The target is [ribosomal protein bS18]-alanine N-acetyltransferase from Alphaproteobacteria.

Target sequence: MTISFQKIGPAGAQLLSELQKGSFQDGEQLWSAEDMAILLRGPHVLAMTISQAGQVAGYILWRHAADEAEILSIGILPDYRGRDMASQLMSEILAEAAGRDIQEIFLEVRADNRAAIGLYLKCGFTQVGQRKDYYGDAVTGKQDALVLKYSAK

Starting minibinder sequence: EDRFRSMYKELVKFMKKFGIIDPEEEKELEKLFEQLEKARKSGDSSSLREARRRMRKFFRKFEEKASKKLNRPDYKIFKTLRNDILYN

Backbone model:
């Protein structure tokens, strides 16, 4: 099946908002289309979708400043999980970062998301911190985040 | 019209929406932004570096308040809007 990538500008804010909503279960604090558009109008925020056979399956949103970057959000729609799509998105972003001479990339991930943590560790990220009660709220329950870092190499 | 001024207005609107900035702080920020606008138009790199330095110093005062008042997604929006002003 053909895998393709598409860079997304501010006109794609509604699509990215819907992809984020479709990629996460309830209880997550997500960006509206308006919030996505605000982020995407900035010159230092980049977004990309991954598609399989012409069907959009997932996205990544990241930003950079100087020689550092942060992955803001990455999601794969449920029907497309288990097909290495998050790994392929990550590979594209690591290549893009190398082309921009970015030295370090950071992300936050739920401490209980073992599959995602395993993926990031295999991609060369290492844990450099932990943020208490970073996800969720008092009603849905709070979860720690691990802070992971990739160093260019 | 100026895209840079529009980016600034979005940042200020965001900060006011979440109670991160009060009217006196907003007046101080406006003065700093006007200095930054002038320095950008002048093309003088020394003036631009100084204007950016003053703006960064001003925003350090808000880092802790913003991180405590904003949930995770909104704090990321704040940092992005701020960085667009500082590094553009």
């Amino acid at each position: 099946m053909t895998i393709s990538f598409q860079k997304i500008g501010p006109a794609g804010a509604q699509l990215l908002s819907e992809l984020q909503k479709g990629s996460f279960q309830d209880g997550e604090q997500l960006w509206s289309a308006e919030d996505m558009a605000i982020l995407l109008r900035g010159p230092h925020v980049l977004a990309m979708t991954i598609s399989q056979a012409g069907q959009v399956a997932g996205y990544i949103l990241w930003r950079h400043a100087a020689d550092e970057a942060e992955i803001l959000s990455i999601g794969i729609l449920p029907d497309y999980r288990g097909r290495d799509m998050a790994s392929q998105l990550m590979s594209e972003i690591l290549a893009e970062a190398a082309g921009r001479d970015i030295q370090e990339i950071f992300l936050e991930v739920r401490a209980d998301n073992r599959a995602a943590i395993g993926l990031y560790l295999k991609c060369g990220f290492t844990q450099v911190g932990q943020r208490k009660d970073y996800y969720g709220d008092a009603v849905t329950g709070k979860q720690d985040a691990l802070v992971l870092k990739y160093s260019a190499k | 019209e100026d895209r840079f001024r529009s980016m600034y207005k979005e940042l200020v609107k965001f900060m006011k929406k979440f109670g991160i900035i009060d009217p006196e702080e907003e007046k101080e920020l406006e003065k700093l932004f006007e200095q930054l606008e002038k320095a950008r138009k002048s093309g003088d790199s020394s003036s631009l570096r100084e204007a950016r330095r003053r703006m960064r110093k001003f925003f350090r005062k808000f880092e802790e308040k913003a991180s405590k008042k904003l949930n995770r997604p909104d704090y990321k929006i704040f940092k992005t809007l701020r960085n667009d002003i500082l590094y553009n």

Every structure and binding outcome that follows was predicted by computation, and none was measured.

## Step 1: K76→W

We began in helix 4 of the binder, where K76→W exchanged a lysine for tryptophan. The starting design could not be placed reliably on the target, so the lysine had no known partners. Predicted binding was reduced, and the starting design remained the running best. The variant had no dependable placement either, leaving no contacts to explain the result.

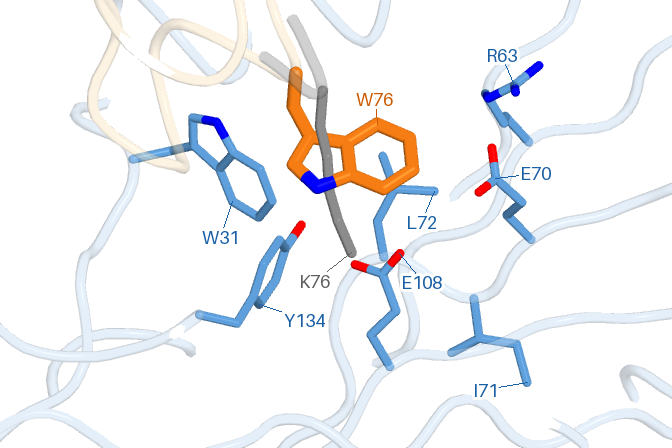
K76→W, with the old side chain in gray, the new one in orange, and target residues including W31, R63, E70 and E108 in blue. The close-ups each come from a single predicted structure, whose polar contacts are dashed; a bond that most other predictions lack is treated as absent in the text.

## Step 2: E10→R

Over in binder helix 1, E10→R reversed the charge of a glutamate whose partners were likewise unknown. The substitution was computed to be unfavorable and was dropped. With the binder's position still uncertain, we could not say why.

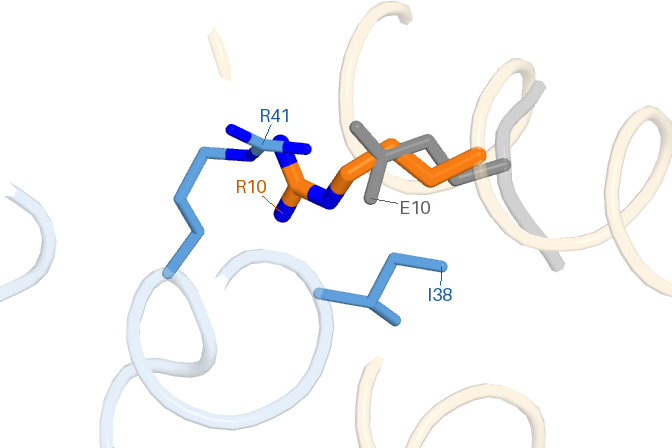
E10→R, shown with target residues I38 and R41.

## Step 3: N71→E/P73→D

N71→E/P73→D put two acidic residues into the binder, one in a loop and one near the start of helix 4. Neither original residue could be assigned a contact. Predicted affinity decreased, so the starting design stayed. Again no trustworthy complex emerged, and the two effects could not be separated.

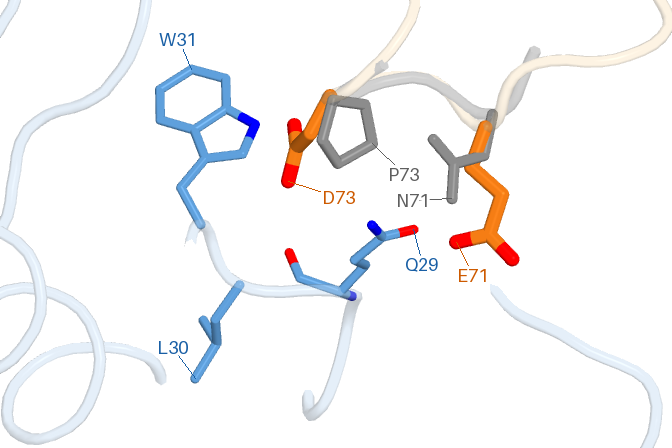
N71→E/P73→D, shown with target residues Q29, L30 and W31.

## Step 4: Y75→R/N83→Y

Y75→R/N83→Y changed two positions about two turns apart on binder helix 4, both without established partners. The modelled interaction became much stronger, and this variant became the running best.

Now we had an interface to look at. Binder R75 lay against target Y134 and hydrogen-bonded to its backbone, while binder Y83 rested on target H44, R63 and A65. Arginine offers a long-reaching hydrogen-bond donor and tyrosine a broad packing surface, so they may have secured the helix at two points. Neither was tried alone, and the credit belonged to the pair.

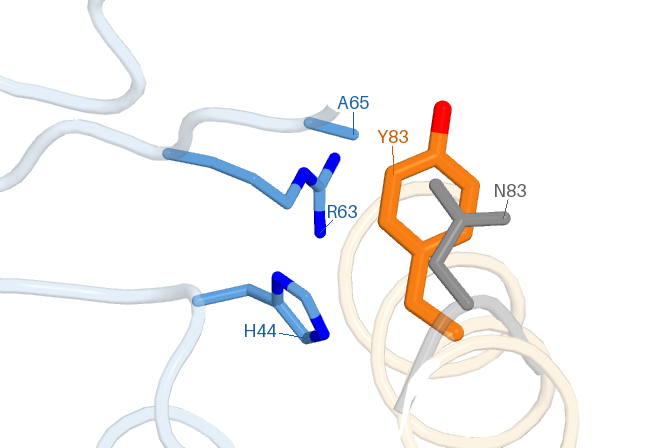
N83→Y, shown with target residues H44, R63 and A65.

## Step 5: R3→F/K9→G

R3→F/K9→G took us back to helix 1. Binder R3 had hydrogen-bonded to the backbone of target R41, whereas K9 had no persistent partner. Predicted binding was essentially unchanged, and the pair was not kept. Neither F3 nor G9 held a contact with the target, which suggested that the arginine's hydrogen bond was dispensable.

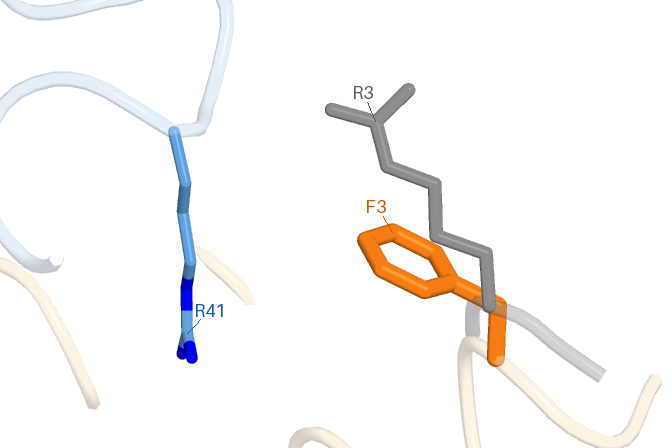
R3→F, shown with target residue R41.

## Step 6: R72→A/Y87→N

R72→A/Y87→N shortened side chains at both ends of helix 4. Binder R72 had formed a salt bridge with target E108, hydrogen-bonded to the backbone of target L72, and leaned on target Y134 and Y135. Binder Y87 had rested against target H44.

The modelled interaction weakened, and the running best stood. A72 still touched both tyrosines but could make neither polar interaction, and N87 had no lasting contact. Binder K76 also left target L72, while binder D84 picked up target P43. Either substitution could have contributed to the loss.

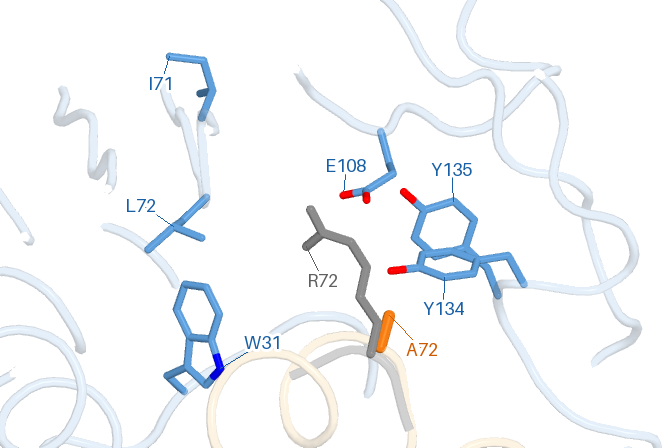
R72→A, with target residues including L72, E108, Y134 and Y135.

## Step 7: R3→F/S6→Q

R3→F/S6→Q again removed the helix 1 arginine that bonded to the backbone of target R41, this time along with a serine that made no regular contact. Predicted affinity stayed about level, so the running best was retained. Neither new side chain engaged the target consistently, another sign that this hydrogen bond contributed little.

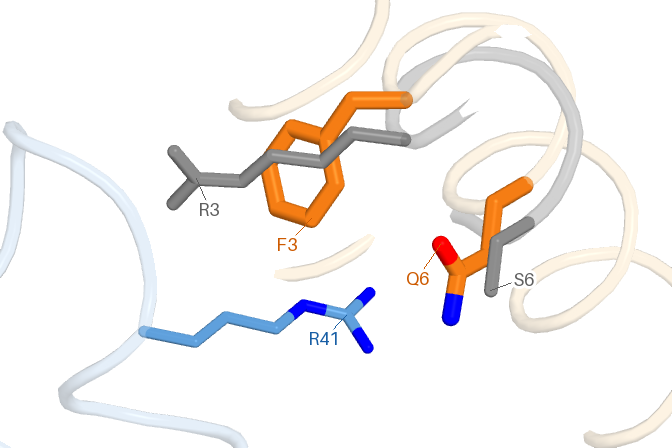
R3→F/S6→Q, shown with target residue R41.

## Step 8: P73→Q/Y87→N

Next came P73→Q/Y87→N in helix 4. Binder P73 had nestled against target Q29, L30 and W31, with its backbone hydrogen-bonded to W31, and binder Y87 had touched target H44. The pair was computed to be unfavorable and was set aside.

Q73 kept most of those contacts and added a hydrogen bond to the backbone of target Q29, but lost L30. N87 only grazed target H44 and A65. Although binder N71 gained a hydrogen bond to target Q29, binder R72 and R75 lost their polar links to the target. The start of the helix may have shifted, through either substitution or both.

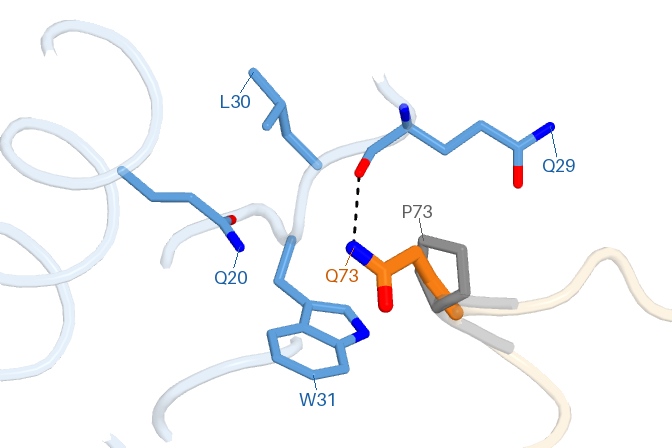
P73→Q, with target residues including Q29, L30 and W31.

## Step 9: E10→V/K13→R

In helix 1, E10→V/K13→R replaced a glutamate that formed a salt bridge with target R41 and a lysine with no stable partner. Predicted affinity decreased sharply, and the variant was discarded.

V10 touched target R41 without complementing its charge, and R13 remained unengaged. Helix 4 gained some contacts, but binder R72 and R75 lost their hydrogen bonds to the target backbone, and binder K76 lost target L72. The missing salt bridge may have mattered, although these changes did not clearly explain so large a drop.

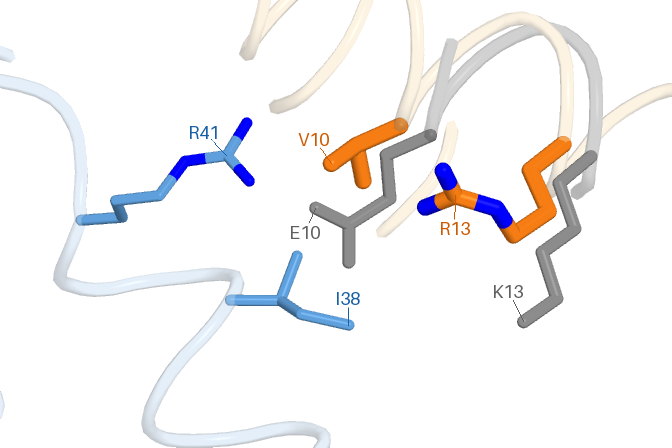
E10→V/K13→R, shown with target residues I38 and R41.

## Step 10: K76→I/I77→S

K76→I/I77→S altered two neighbors in helix 4. Binder K76 had formed salt bridges with target E70 and E108 and lain against target W31 and L72. Its backbone hydrogen-bonded to target R63, whose like charge sat nearby. Binder I77 had contacted target W31, D35, I38 and L39.

Predicted binding was greatly reduced, and the running best held. The binder could no longer be positioned with any certainty. Isoleucine cannot pair with acidic groups and serine covers little hydrophobic surface, so the pair probably removed two kinds of support at once.

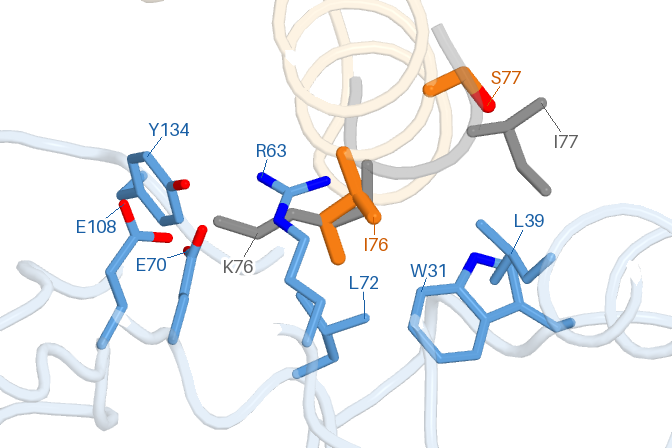
K76→I/I77→S, with target residues including W31, L39, E70 and E108.

## Step 11: I77→L

I77→L moved the branch point of the binder side chain that lay against target W31, D35, I38 and L39. The substitution was computed to be roughly neutral and was not adopted. L77 kept all of those partners except W31, and binder K76 gained packing against target E70. This patch apparently accepted either shape of a medium-sized hydrophobic residue.

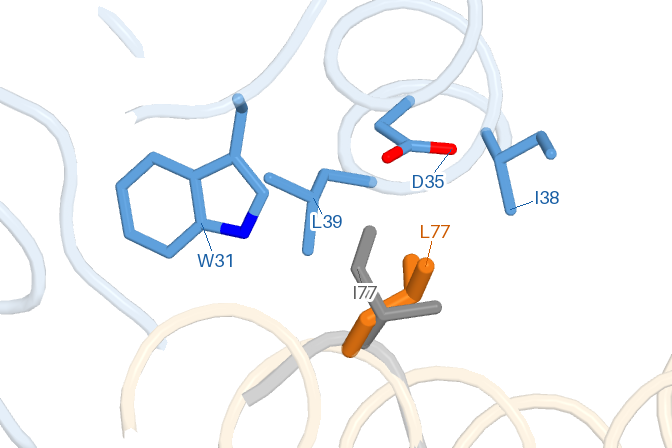
I77→L, shown with target residues W31, D35, I38 and L39.

## Step 12: R72→N/K76→A

R72→N/K76→A removed two positive charges from helix 4. Both residues had paired with target E108, and K76 also with target E70, while their long side chains lay along the target's aromatic rings. The modelled interaction became far weaker, and neither substitution was kept. No reliable binding arrangement remained, plausibly because the acidic patch had lost both of its partners.

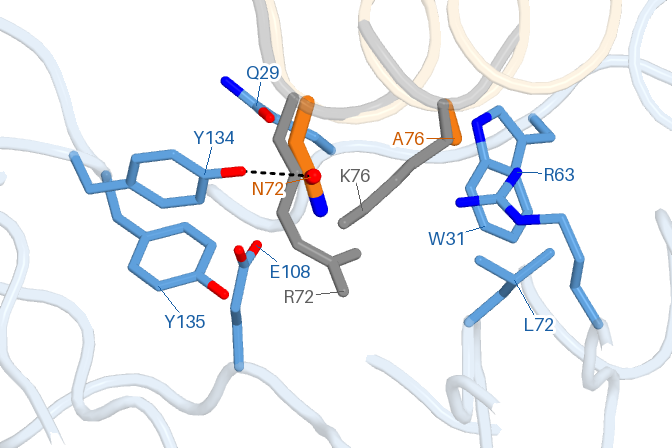
R72→N/K76→A, with target residues including W31, E108, Y134 and Y135.

## Step 13: P73→Q

Here P73→Q was made alone, replacing the binder proline that sat against target Q29, L30 and W31. Predicted affinity decreased, so proline stayed.

As before, the glutamine hydrogen-bonded to the backbone of target Q29 but lost L30. Binder R72 also lost its hydrogen bond to target L72, and binder I77 lost target I38. Proline's compact, rigid ring suits the first turn of a helix, and it probably fitted this target loop better than a flexible polar chain did.

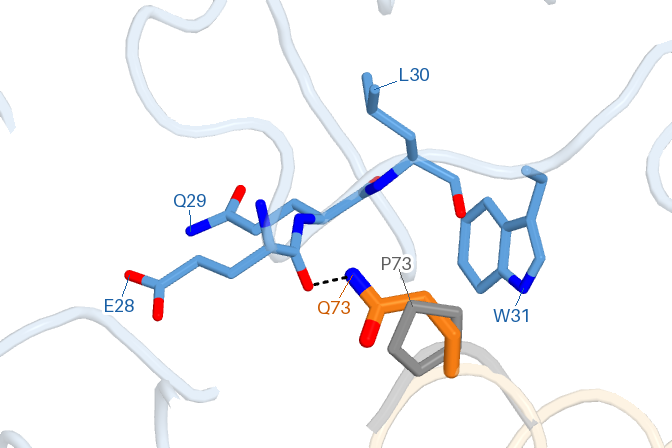
P73→Q, shown with target residues E28, Q29, L30 and W31.

## Step 14: D84→L/Y87→S

At the far end of helix 4, D84→L/Y87→S replaced an aspartate that only brushed target R41, G42 and P43, and the tyrosine against target H44. The pair was computed to be strongly unfavorable and went no further.

The binder's placement became uncertain. Every variant that removed Y87 had fared worse, consistent with a useful role for its ring, but each carried a second substitution. Leucine may also have been a poor match for this target loop.

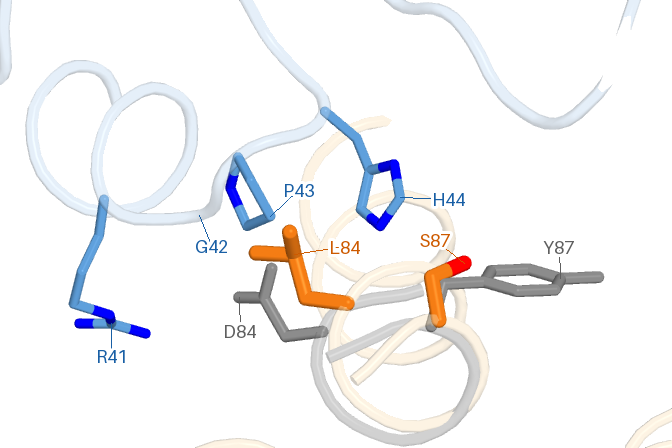
D84→L/Y87→S, with the variant laid onto the earlier design's pose beside target residues R41, G42, P43 and H44.

## Step 15: R72→A

R72→A on its own trimmed the binder arginine that reached target E108, the L72 backbone, Y134 and Y135. Predicted binding was reduced, and arginine was retained.

Alanine still met both tyrosines, but the salt bridge and hydrogen bond were gone, and binder I77 lost target I38. Binder K76 no longer sat close to the like charge of target R63, yet that did not compensate. Position 72 therefore seemed to need arginine's charged tip as well as its packing.

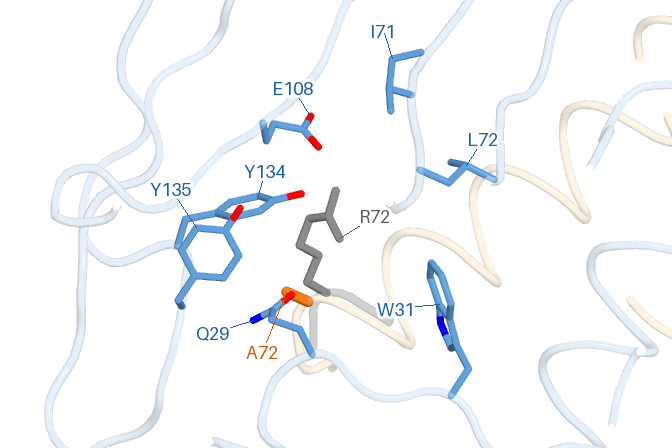
R72→A, with target residues including W31, L72, E108, Y134 and Y135.

## Step 16: L81→W

L81→W enlarged a helix 4 leucine that rested on target I38. Predicted affinity decreased steeply, leaving the running best in place. The variant gave no dependable complex to inspect, but the bulky indole may have been too large for the space beside I38.

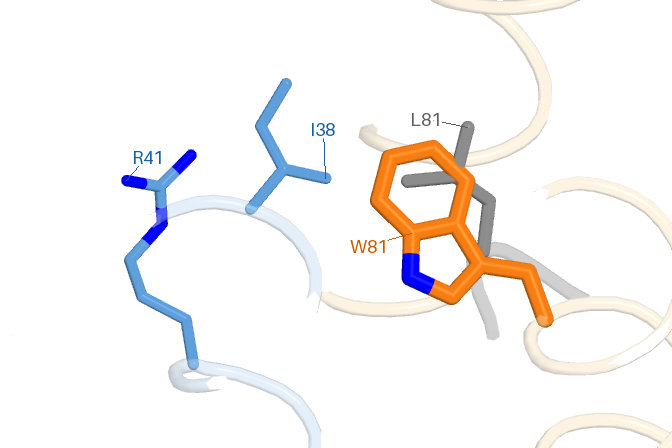
L81→W, shown with target residues I38 and R41.

## Step 17: N88→W

N88→W enlarged the binder's C-terminal residue, a loop asparagine in only glancing contact with target P43. The modelled interaction grew stronger, and the substitution joined the running best.

W88 settled against P43. Binder D84 and the backbone of Y87 gained hydrogen bonds to target H44, and binder T80 gained packing against target R63. In exchange, binder R72 and K76 lost contacts with target L72, and binder I77 lost target I38. Aromatic rings pack well on proline, and the chain's end probably offered room for tryptophan that position 81 lacked.

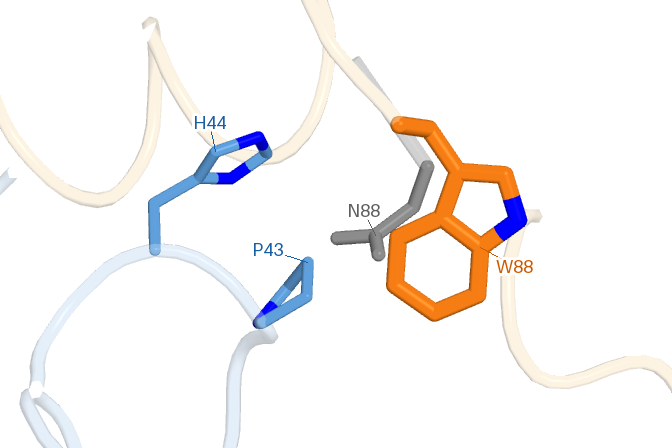
N88→W, shown with target residues P43 and H44.

## Step 18: R3→F/I77→L

R3→F/I77→L combined substitutions in helices 1 and 4. In the running best, binder R3 hydrogen-bonded to the backbone of target R41, and binder I77 touched target W31, D35 and L39. Predicted binding was improved, and both were carried forward.

F3 now lay against target R41, and L77 traded target W31 for I38. Binder R72 and K76 recovered their contacts with target L72, and K76 added packing against target E70, although the recent gains at binder T80 and Y87 were lost. Both substitutions had appeared in neutral variants earlier, so the benefit may have depended on their combination, on W88, or on both.

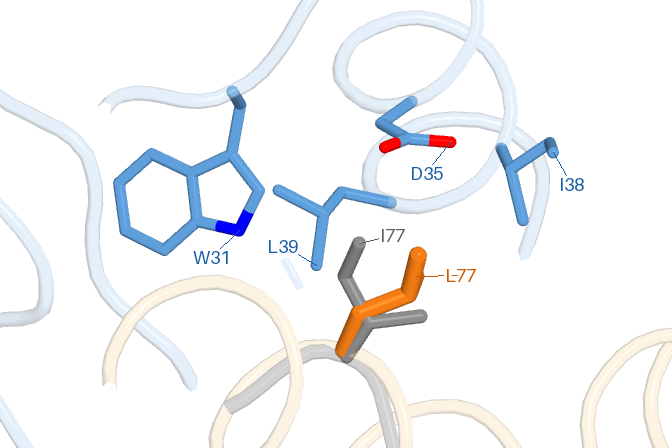
I77→L, shown with target residues W31, D35, I38 and L39.

## The resulting design

The best design overall came from step 18 and carried R3→F/Y75→R/I77→L/N83→Y/N88→W. Its predicted binding was greatly improved over the start, and its interface was modelled with confidence.

Final sequence: EDFFRSMYKELVKFMKKFGIIDPEEEKELEKLFEQLEKARKSGDSSSLREARRRMRKFFRKFEEKASKKLNRPDRKLFKTLRYDILYW

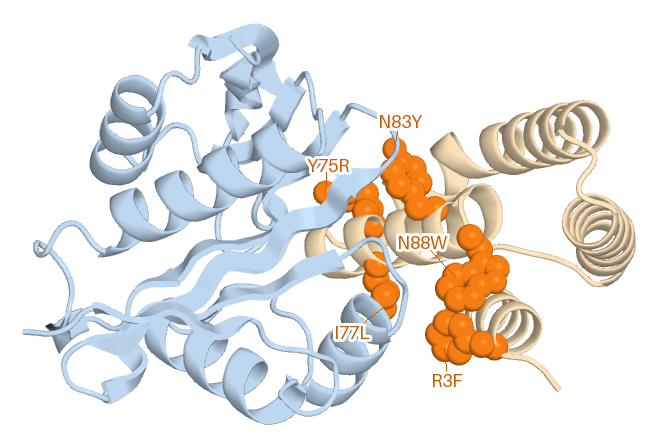
The whole final complex, with the target in pale blue, the binder in pale orange, and side chains that differ from the start as orange spheres.

## What this target wanted

The predictions favored an interface carried by binder helix 4. At its start, they favored long, positive side chains at 72 and 76, facing target E108 and, for K76, E70 as well. Between them, proline at 73 fitted the target loop from Q29 to W31.

In the middle, medium-sized hydrophobic residues at 77 and 81 suited the surface around target I38 and L39, while binder T80 touched target L39 and V45 and hydrogen-bonded to R63. Toward the end, the favored design set aromatic Y83 on target A65 and W88 on target P43, with polar D84 bonded to target H44. Binder R75 arrived with Y83 in the large predicted gain, though it had no evident contact in the final complex. Helix 1 played a smaller part, with F3 against target R41 and E10 against target I38.

The predictions disfavored alanine at 72, glutamine at 73 and tryptophan at 81, each tested alone. They also disfavored every variant that replaced binder K76, E10, D84 or Y87, although much of that evidence came from paired substitutions. Added bulk was favored at the binder's C-terminus, where a large ring could lie against target P43.